User: The site is a helical surface where small hydrophobic side chains lie among charged and polar ones, so a binder has to cover the greasy patch while accommodating its polar neighbours. The target is a lysozyme inhibitor LprI N-terminal domain-containing protein from Undibacterium, and the binder is a nanobody.

Target: MKLNSLFIRAVWCCVAVYPAQWSYAGEQPDELKIIAVQVHAMDTQYPVNSIHTNEEAESIVTQSEALQQRLQNWYVSAERHCYDLFFVNNCLKQIKIDRRQYLPTLQRMEIEAKAVQRQLRIIARDQELAQKQTK

Starting nanobody: QVQLQESGGGLVQAGGSLRLSCAASGNTSRIIATGWYRQAPGKEREFVAAIARSGFAEYADSVKGRFTISRDNAKNTVYLQMNSLKPEDTAVYYCASDDGKYWGQGTQVTVSS

This is the structural model for those sequences.
């Protein structure tokens, strides 16, 4: 489809006329939906101040880093798709809004999990030092 | 580890309905969401629907309003109710864990015109 025929349809028909795989979300238009379900699940399972063990923290860091990478891959693909549209700037604004819906939750969980890991390492070191001082 | 097993596929006429099941067994405590995906011959695997352990769900635009994902936590089973089936829904349907690590073997859905 060349530029002239896309020009008119980009306003109203591009999403409806194009196959479902083409949207503001890039080549995998449902990827953001998959991310949304997982972010919601993690947020529900690990609300603020709910992370207590090293095992939980390691799992959360792994899952959050994987989802952040997945969100970044989606963002890069969505950004490339925006440059194929007539209303490029509106598309770019929308994908930044979409990313902002999920990124802070993932970052919050990662920060909390890493803080727990740091605290547990400090406790273990202090216990080693205290044991050495009593010998 | 985790095993996922799909069932409920088959042959159905256009406009018909099927219900797929995804039963999970093993150490399922780490699975926080389950998804359905489908792959038609010669096409890439595509997202259909996903549901969080909490019940929060999302759908591909092509199936929204026709398909419903649900879960029974007591049975560790996720369901995909497929209504108003079209020939375009013909594919192998897979369930998968949220981390993409565990996949079922797939169940064939064929919608005849």
């Amino acid at each position: 489809m060349k530029l002239n025929s896309l020009f008119i349809r980009a306003v109203w028909c591009c999403v409806a006329v194009y196959p479902a795989q083409w949207s503001y979300a890039g080549e995998q238009p449902d990827e953001l939906k998959i991310i949304a379900v997982q972010v919601h699940a993690m947020d529900t399972q690990y609300p603020v101040n709910s992370i207590h063990t090293n095992e939980e923290a390691e799992s959360i860091v792994t899952q959050s880093e994987a989802l952040q990478q997945r969100l970044q891959n989606w963002y890069v693909s969505a950004e490339r798709h925006c440059y194929d549209l007539f209303f490029v700037n509106n598309c770019l604004k929308q994908i930044k809004i979409d990313r902002r819906q999920y990124l802070p939750t993932l970052q919050r969980m990662e920060i909390e999990a890493k803080a727990v890991q740091r605290q547990l390492r400090i406790i273990a070191r202090d216990q080693e030092l205290a044991q050495k001082q009593t010998k | 580890q985790v095993q996922l097993q799909e069932s409920g596929g088959g042959l159905v006429q256009a406009g018909g309905s099927l219900r797929l099941s995804c039963a999970a067994s093993g150490n399922t405590s780490r699975i926080i969401a389950t998804g359905w995906y489908r792959q038609a011959p010669g096409k890439e695997r595509e997202f259909v629907a996903a549901i969080a352990r909490s019940g929060f769900a999302e759908y591909a635009d092509s199936v929204k309003g026709r398909f419903t994902i649900s879960r029974d936590n007591a049975k560790n089973t996720v369901y995909l109710q497929m209504n108003s089936l079209k020939p375009e829904d013909t594919a192998v349907y897979y369930c998968a864990s949220d981390d993409g690590k565990y996949w079922g073997q797939g169940t064939q859905v064929t919608v005849s015109s």

How do they meet?

Advisor: All structures and outcomes here are computed predictions, untested by experiment. Numbering is sequential along each chain, with no antibody scheme.

The binder's CDR2 loop covers target Val37 and His40, while CDR1 reaches target Ala41 and Met42 and CDR3 meets target Gln38. In the binder's framework, Phe47 rests against target Asp30, Lys33 and Ile34, and Asp61 forms a salt bridge with that lysine. This design is the first baseline, and any mutant that improves on the baseline replaces it.

User: In CDR2, binder Phe56 lies against target Ala36, Val37 and His40, and binder Glu58 against target Lys33 and Val37. Does F56R+E58D do anything to binding at all?

Advisor: Yes, it greatly weakens predicted binding, and no reliable complex emerges. Replacing a ring with a charge and shortening the acid could each uncover target Val37, but this pair cannot separate their effects.

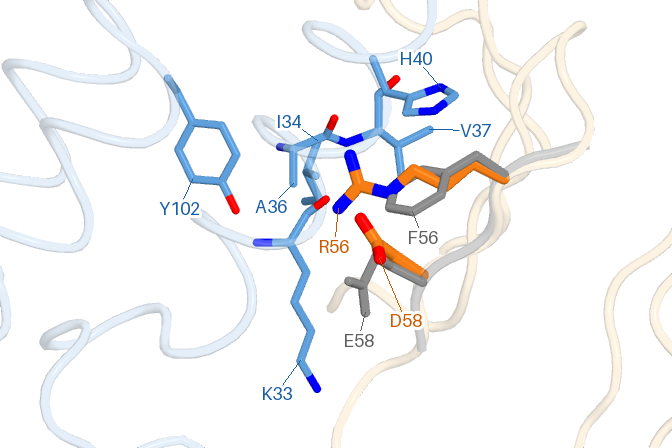
F56R+E58D near target Lys33, Val37 and His40, with old side chains gray, new ones orange and target residues blue. In every panel, a dashed line is a polar contact in that particular model; the description keeps to bonds found in a majority of the models.

User: Binder Ala33 in CDR1 only grazes target Val37, while Ala50 in CDR2 sits against it. How does A33L+A50M look for binding?

Advisor: Poor; predicted binding deteriorates sharply, leaving the binder's placement uncertain. Two much longer side chains may crowd the space around Val37, though either alone could be responsible.

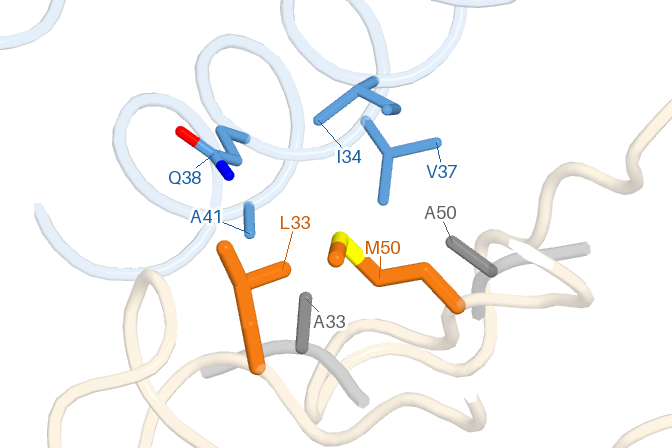
A33L+A50M beside target Ile34, Val37, Gln38 and Ala41.

User: Binder Ala57 in CDR2 also just brushes target Val37. With A57F, does the binder become less sticky?

Advisor: Yes, it is predicted to be far less sticky, with no convincing bound arrangement. The large ring may obstruct the approach or disturb the loop, but the original faint contact doesn't settle why.

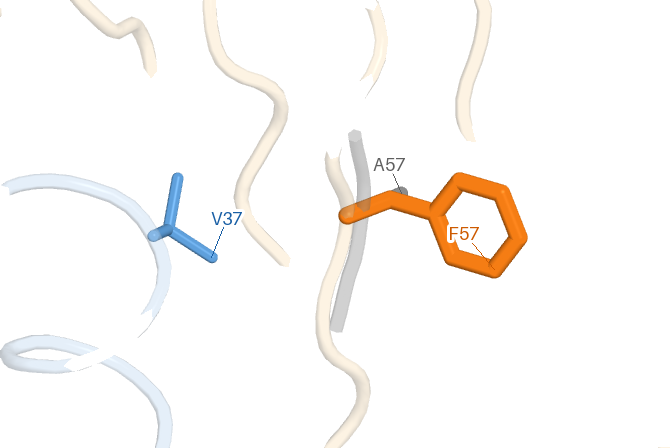
A57F with target Val37.

User: Binder Ile32 in CDR1 touches target Ala41 and Met42. After I32L, does binding go down?

Advisor: No, predicted binding goes up instead, and I32L enters the baseline. Leucine touches the same two residues, so the contacts alone don't explain the gain. Its branch lies one carbon farther from the backbone, which may let it settle more comfortably on this hydrophobic spot.

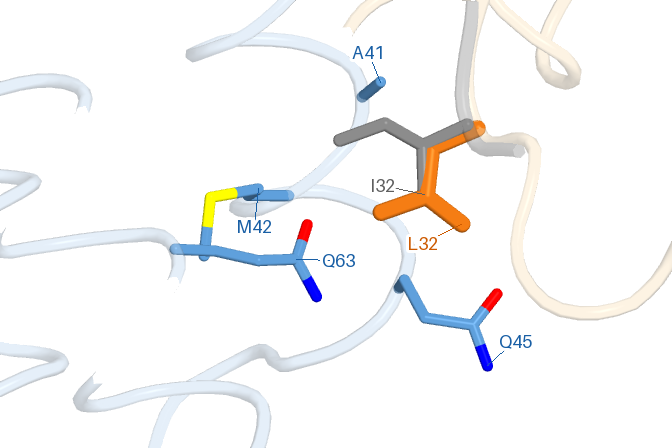
I32L among target Ala41, Met42, Gln45 and Gln63.

User: In this baseline, binder Phe56 covers target Val37 and His40. Does F56A affect binding?

Advisor: Yes, it weakens predicted binding severely, and the binder has no well-defined position. Alanine removes the ring without adding charge, which suggests that the ring's broad contact is an important anchor.

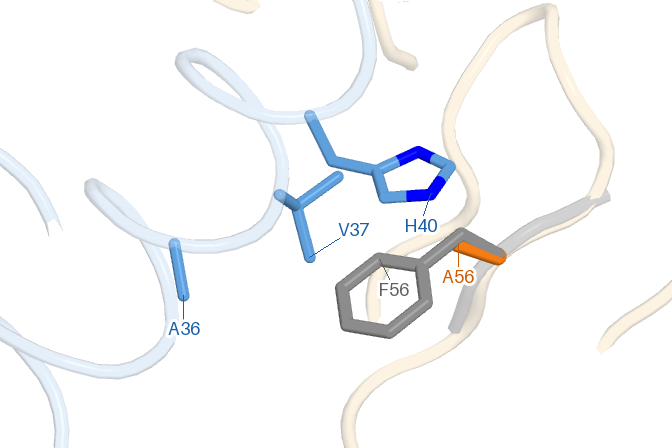
F56A opposite target Ala36, Val37 and His40.

User: Binder Asp98 in CDR3 leans on target Gln38 and shares a backbone hydrogen bond with it. How does D98S look?

Advisor: Promising: predicted binding improves, so the baseline now carries I32L+D98S. Serine keeps both interactions, and no new contact accounts for the difference. A small neutral side chain may simply be cheaper to draw out of water than a carboxylate.

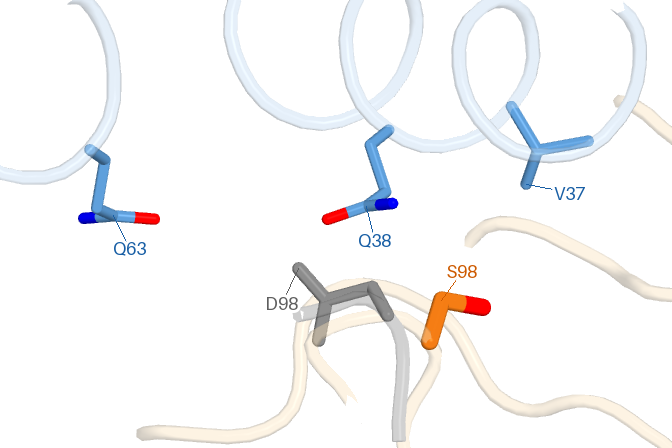
D98S near target Val37, Gln38 and Gln63.

User: Binder Glu58 lies along target Lys33 and Val37, and binder Ser98 holds target Gln38. Does E58Y+S98D make the binder less sticky?

Advisor: Yes, much less sticky in the prediction, with no trustworthy complex. S98D restores an aspartate that an otherwise identical design accommodates, so losing the bound arrangement points to E58Y. Tyrosine may be too bulky there, and it removes a negative charge near target Lys33.

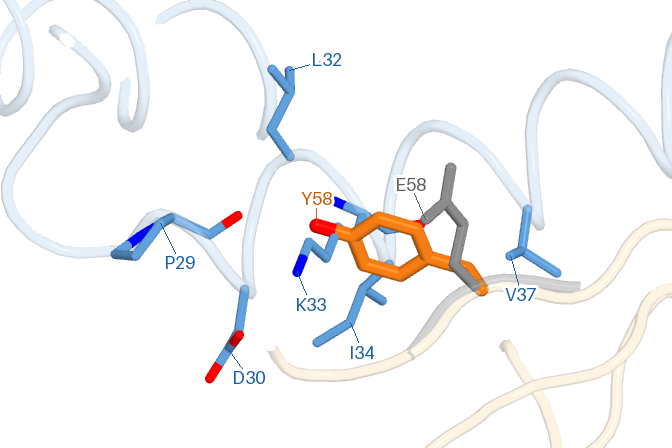
E58Y near target Asp30, Lys33, Ile34 and Val37.

User: Binder Ser54 in CDR2 hydrogen-bonds to target His40, which binder Phe56 covers along with target Ala36 and Val37. After S54D+F56D, does binding drop?

Advisor: Yes, predicted binding drops steeply, and the docking becomes uncertain. A carboxylate is probably a poor substitute for a ring over alanine and valine, and two nearby acids may repel each other. The separate effect of S54D is unknown.

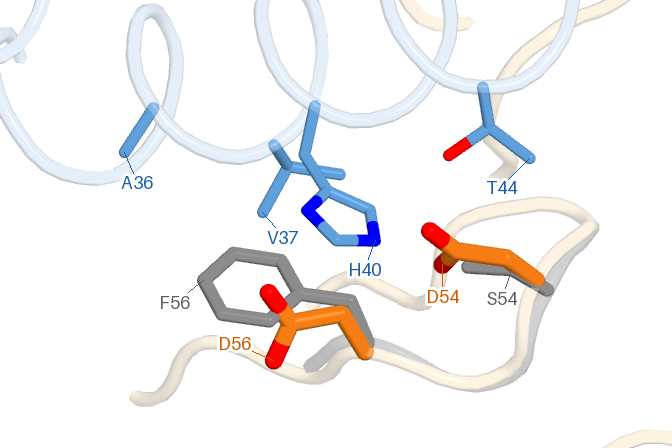
S54D+F56D facing target Ala36, Val37, His40 and Thr44.

User: Binder Leu32 now contacts target Ala41, Met42 and Gln45, and binder Ala50 still meets target Val37. Does L32V+A50W change anything?

Advisor: Yes, computed binding is far weaker, with no dependable placement. Tryptophan may not fit where a methyl group sits, while valine shortens the reach of CDR1. Either or both could contribute.

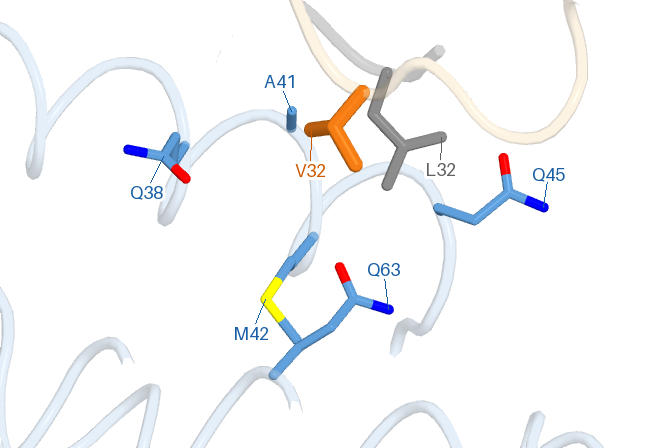
L32V beside target Ala41, Met42 and Gln45.

User: How does F56I look, with another hydrophobic side chain replacing the binder's ring over target Ala36, Val37 and His40?

Advisor: Poor; modelled binding deteriorates greatly, and no clear interface remains. Hydrophobicity alone appears insufficient. Isoleucine is shorter and branched, and probably cannot span Val37 and His40 as a flat ring does.

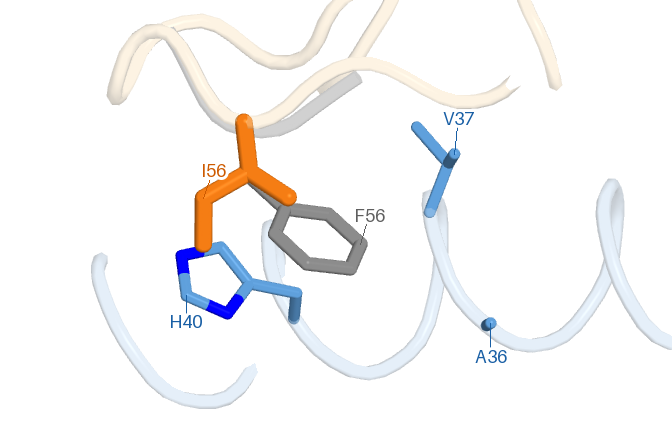
F56I with target Ala36, Val37 and His40.

User: And with F56R alone, over those same three target residues, is the binder less sticky?

Advisor: Yes, it is expected to be far less sticky, again without a credible bound structure. Arginine is therefore damaging even without E58D. Its tip is flat, but also charged and on a flexible chain, which likely suits this largely nonpolar patch badly.

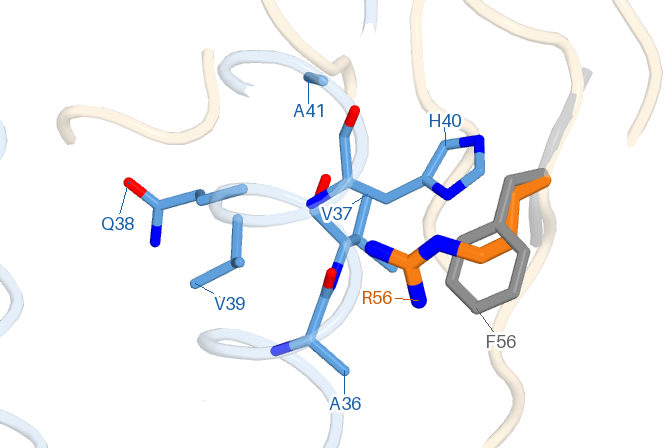
F56R near target Ala36, Val37, His40 and Ala41.

User: Binder Ile51 in CDR2 makes only glancing contact with target Val37. After I51Y, does binding go down?

Advisor: Yes, predicted binding goes down. Tyrosine still hardly reaches Val37, and binder Ser54 gains a contact with target Thr44, so the contacts don't explain the loss. This position usually faces into a nanobody's fold, where a larger residue might distort the loop's support.

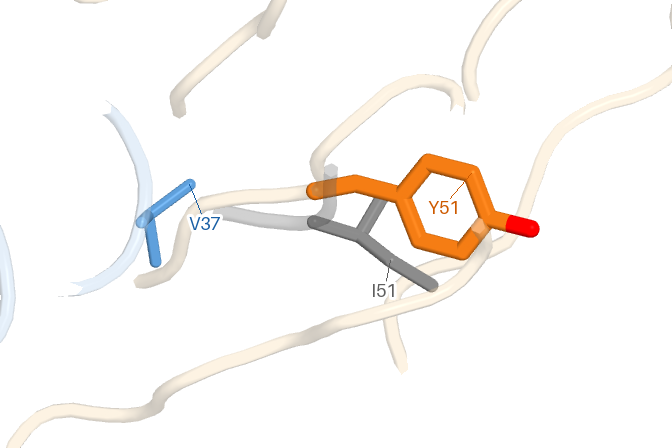
I51Y with target Val37.

User: Binder Ala33 sits at the edge of contact with target Val37 and Ala41. Does A33V do anything to binding?

Advisor: Not really, it is predicted to be about neutral, and the baseline keeps alanine. Valine presses against target Val37 and Gln38, but binder Ser98 loses its backbone hydrogen bond to Gln38. The gain and loss may cancel.

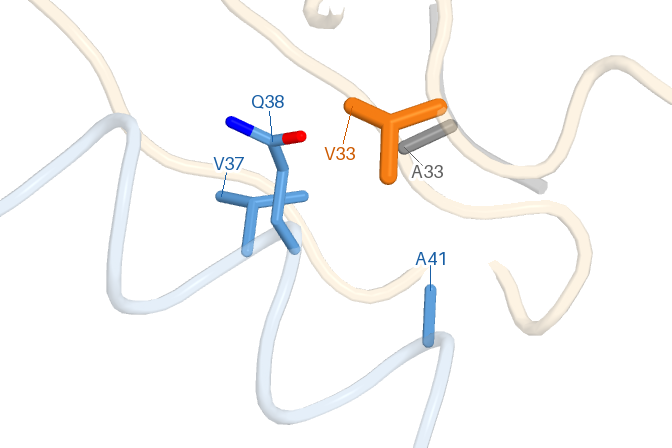
A33V beside target Val37, Gln38 and Ala41.

User: How does L32W look, given that binder Leu32 rests on target Ala41, Met42 and Gln45?

Advisor: Poor; predicted binding deteriorates. Tryptophan keeps target Met42 and reaches target Tyr46, Ile60 and Gln63, but gives up Ala41 and Gln45. The bulky ring seems to trade leucine's close fit for more distant contacts that are worth less.

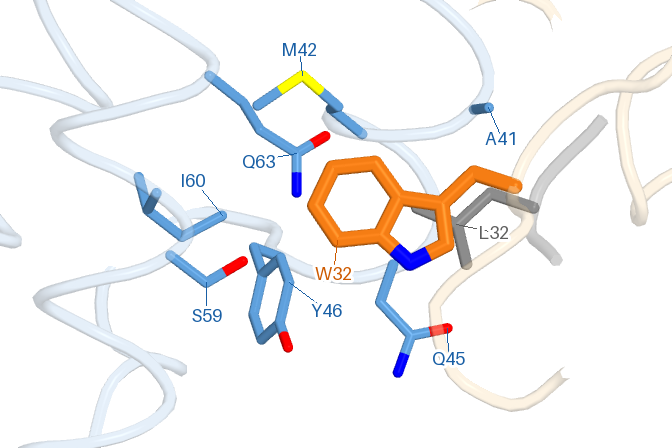
L32W among target Ala41, Met42, Tyr46, Ile60 and Gln63.

User: L32F+F56W changes that same binder leucine and the ring covering target Ala36, Val37 and His40. Is this mutant less sticky?

Advisor: No, it is about equally sticky in the prediction, so the baseline stays I32L+D98S. Binder Trp56 keeps the old ring's partners, and binder Phe32 touches target Met42, Gln45, Tyr46 and Gln63. In the binder, Arg30 gains a backbone hydrogen bond to target Gln63, Arg53 a hydrogen bond to target Gln45, and Ala33 a contact with target Val37, while Ser98 loses its backbone bond to target Gln38. Another aromatic seems tolerable at position 56, although one mutation could be offsetting the other.

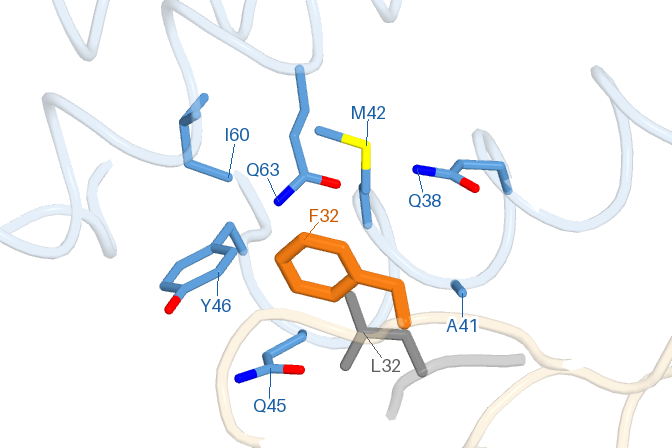
L32F among target Met42, Gln45, Tyr46 and Gln63.

User: Binder Ala50 and Phe56 both touch target Val37, with the ring also on target Ala36 and His40. After A50V+F56Y, does binding fall?

Advisor: No, predicted binding rises, and both mutations join the baseline. Binder Val50 reaches target Ile34 as well as Val37, while binder Tyr56 keeps Val37 and His40. Binder Leu32 adds target Gln38 and Gln63, binder Ser98 exchanges its backbone hydrogen bond to Gln38 for a side-chain one, and binder Phe47 leaves target Lys33. Valine may fill a small gap while tyrosine preserves the aromatic face, but neither can take the credit alone.

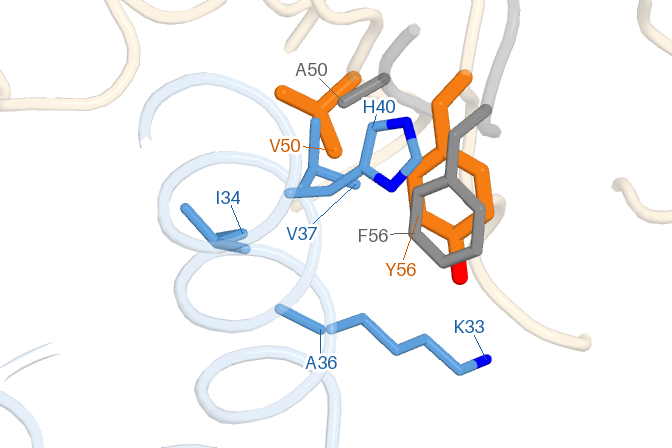
A50V+F56Y against target Ile34, Val37 and His40.

User: Binder Tyr59 in CDR2 makes a backbone hydrogen bond to target Lys33. Does Y59S have any effect?

Advisor: Not really, predicted binding is about the same, and the baseline keeps tyrosine. Serine makes the same bond, as is plausible for an interaction that runs through the main chain.

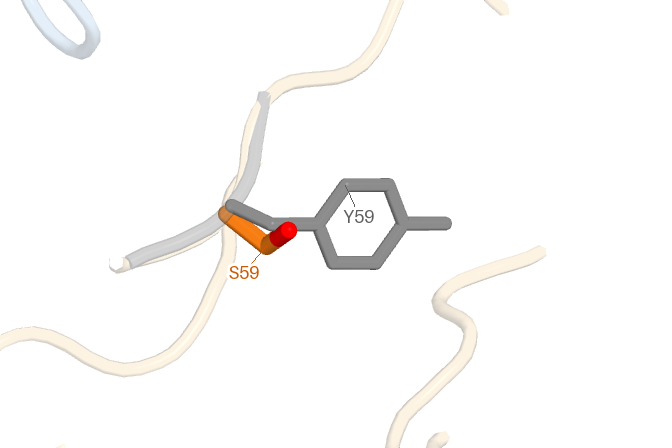
Y59S on the binder, with no target residue close enough to be drawn.

User: Which design comes out best overall?

Advisor: The one carrying I32L+A50V+F56Y+D98S, which has a confidently modelled interface and is predicted to bind far better than the start.

Final nanobody: QVQLQESGGGLVQAGGSLRLSCAASGNTSRILATGWYRQAPGKEREFVAVIARSGYAEYADSVKGRFTISRDNAKNTVYLQMNSLKPEDTAVYYCASSDGKYWGQGTQVTVSS

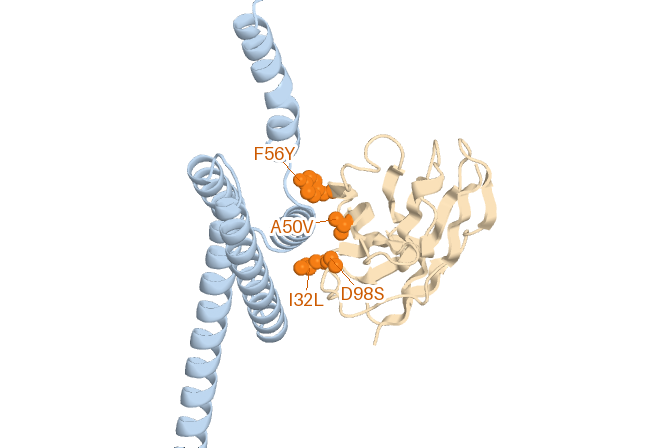
The whole final complex, with the target pale blue, the binder pale orange and side chains that differ from the start as orange spheres.

User: What does this target want from a binder?

Advisor: The predictions favor a closely fitted hydrophobic cover over target Ile34, Val37, Ala41 and Met42. On the binder, that means an aromatic ring at 56 across target Val37 and His40, a small nonpolar residue such as valine at 50, and leucine at 32. Framework Tyr37 and Phe47 complete the cover at target Ile34.

Around that patch, they favor serine over aspartate at binder position 98, facing target Gln38, and keeping binder Glu58 beside target Lys33. The best design also retains binder Ser54 and Asp61 as polar partners for target His40 and Lys33, though neither is varied alone.

They argue against nonaromatic residues at binder position 56, tryptophan at 32, and bulky rings at 51, 57 or 58. Large residues at 50 also look risky, although that evidence comes only from paired mutations.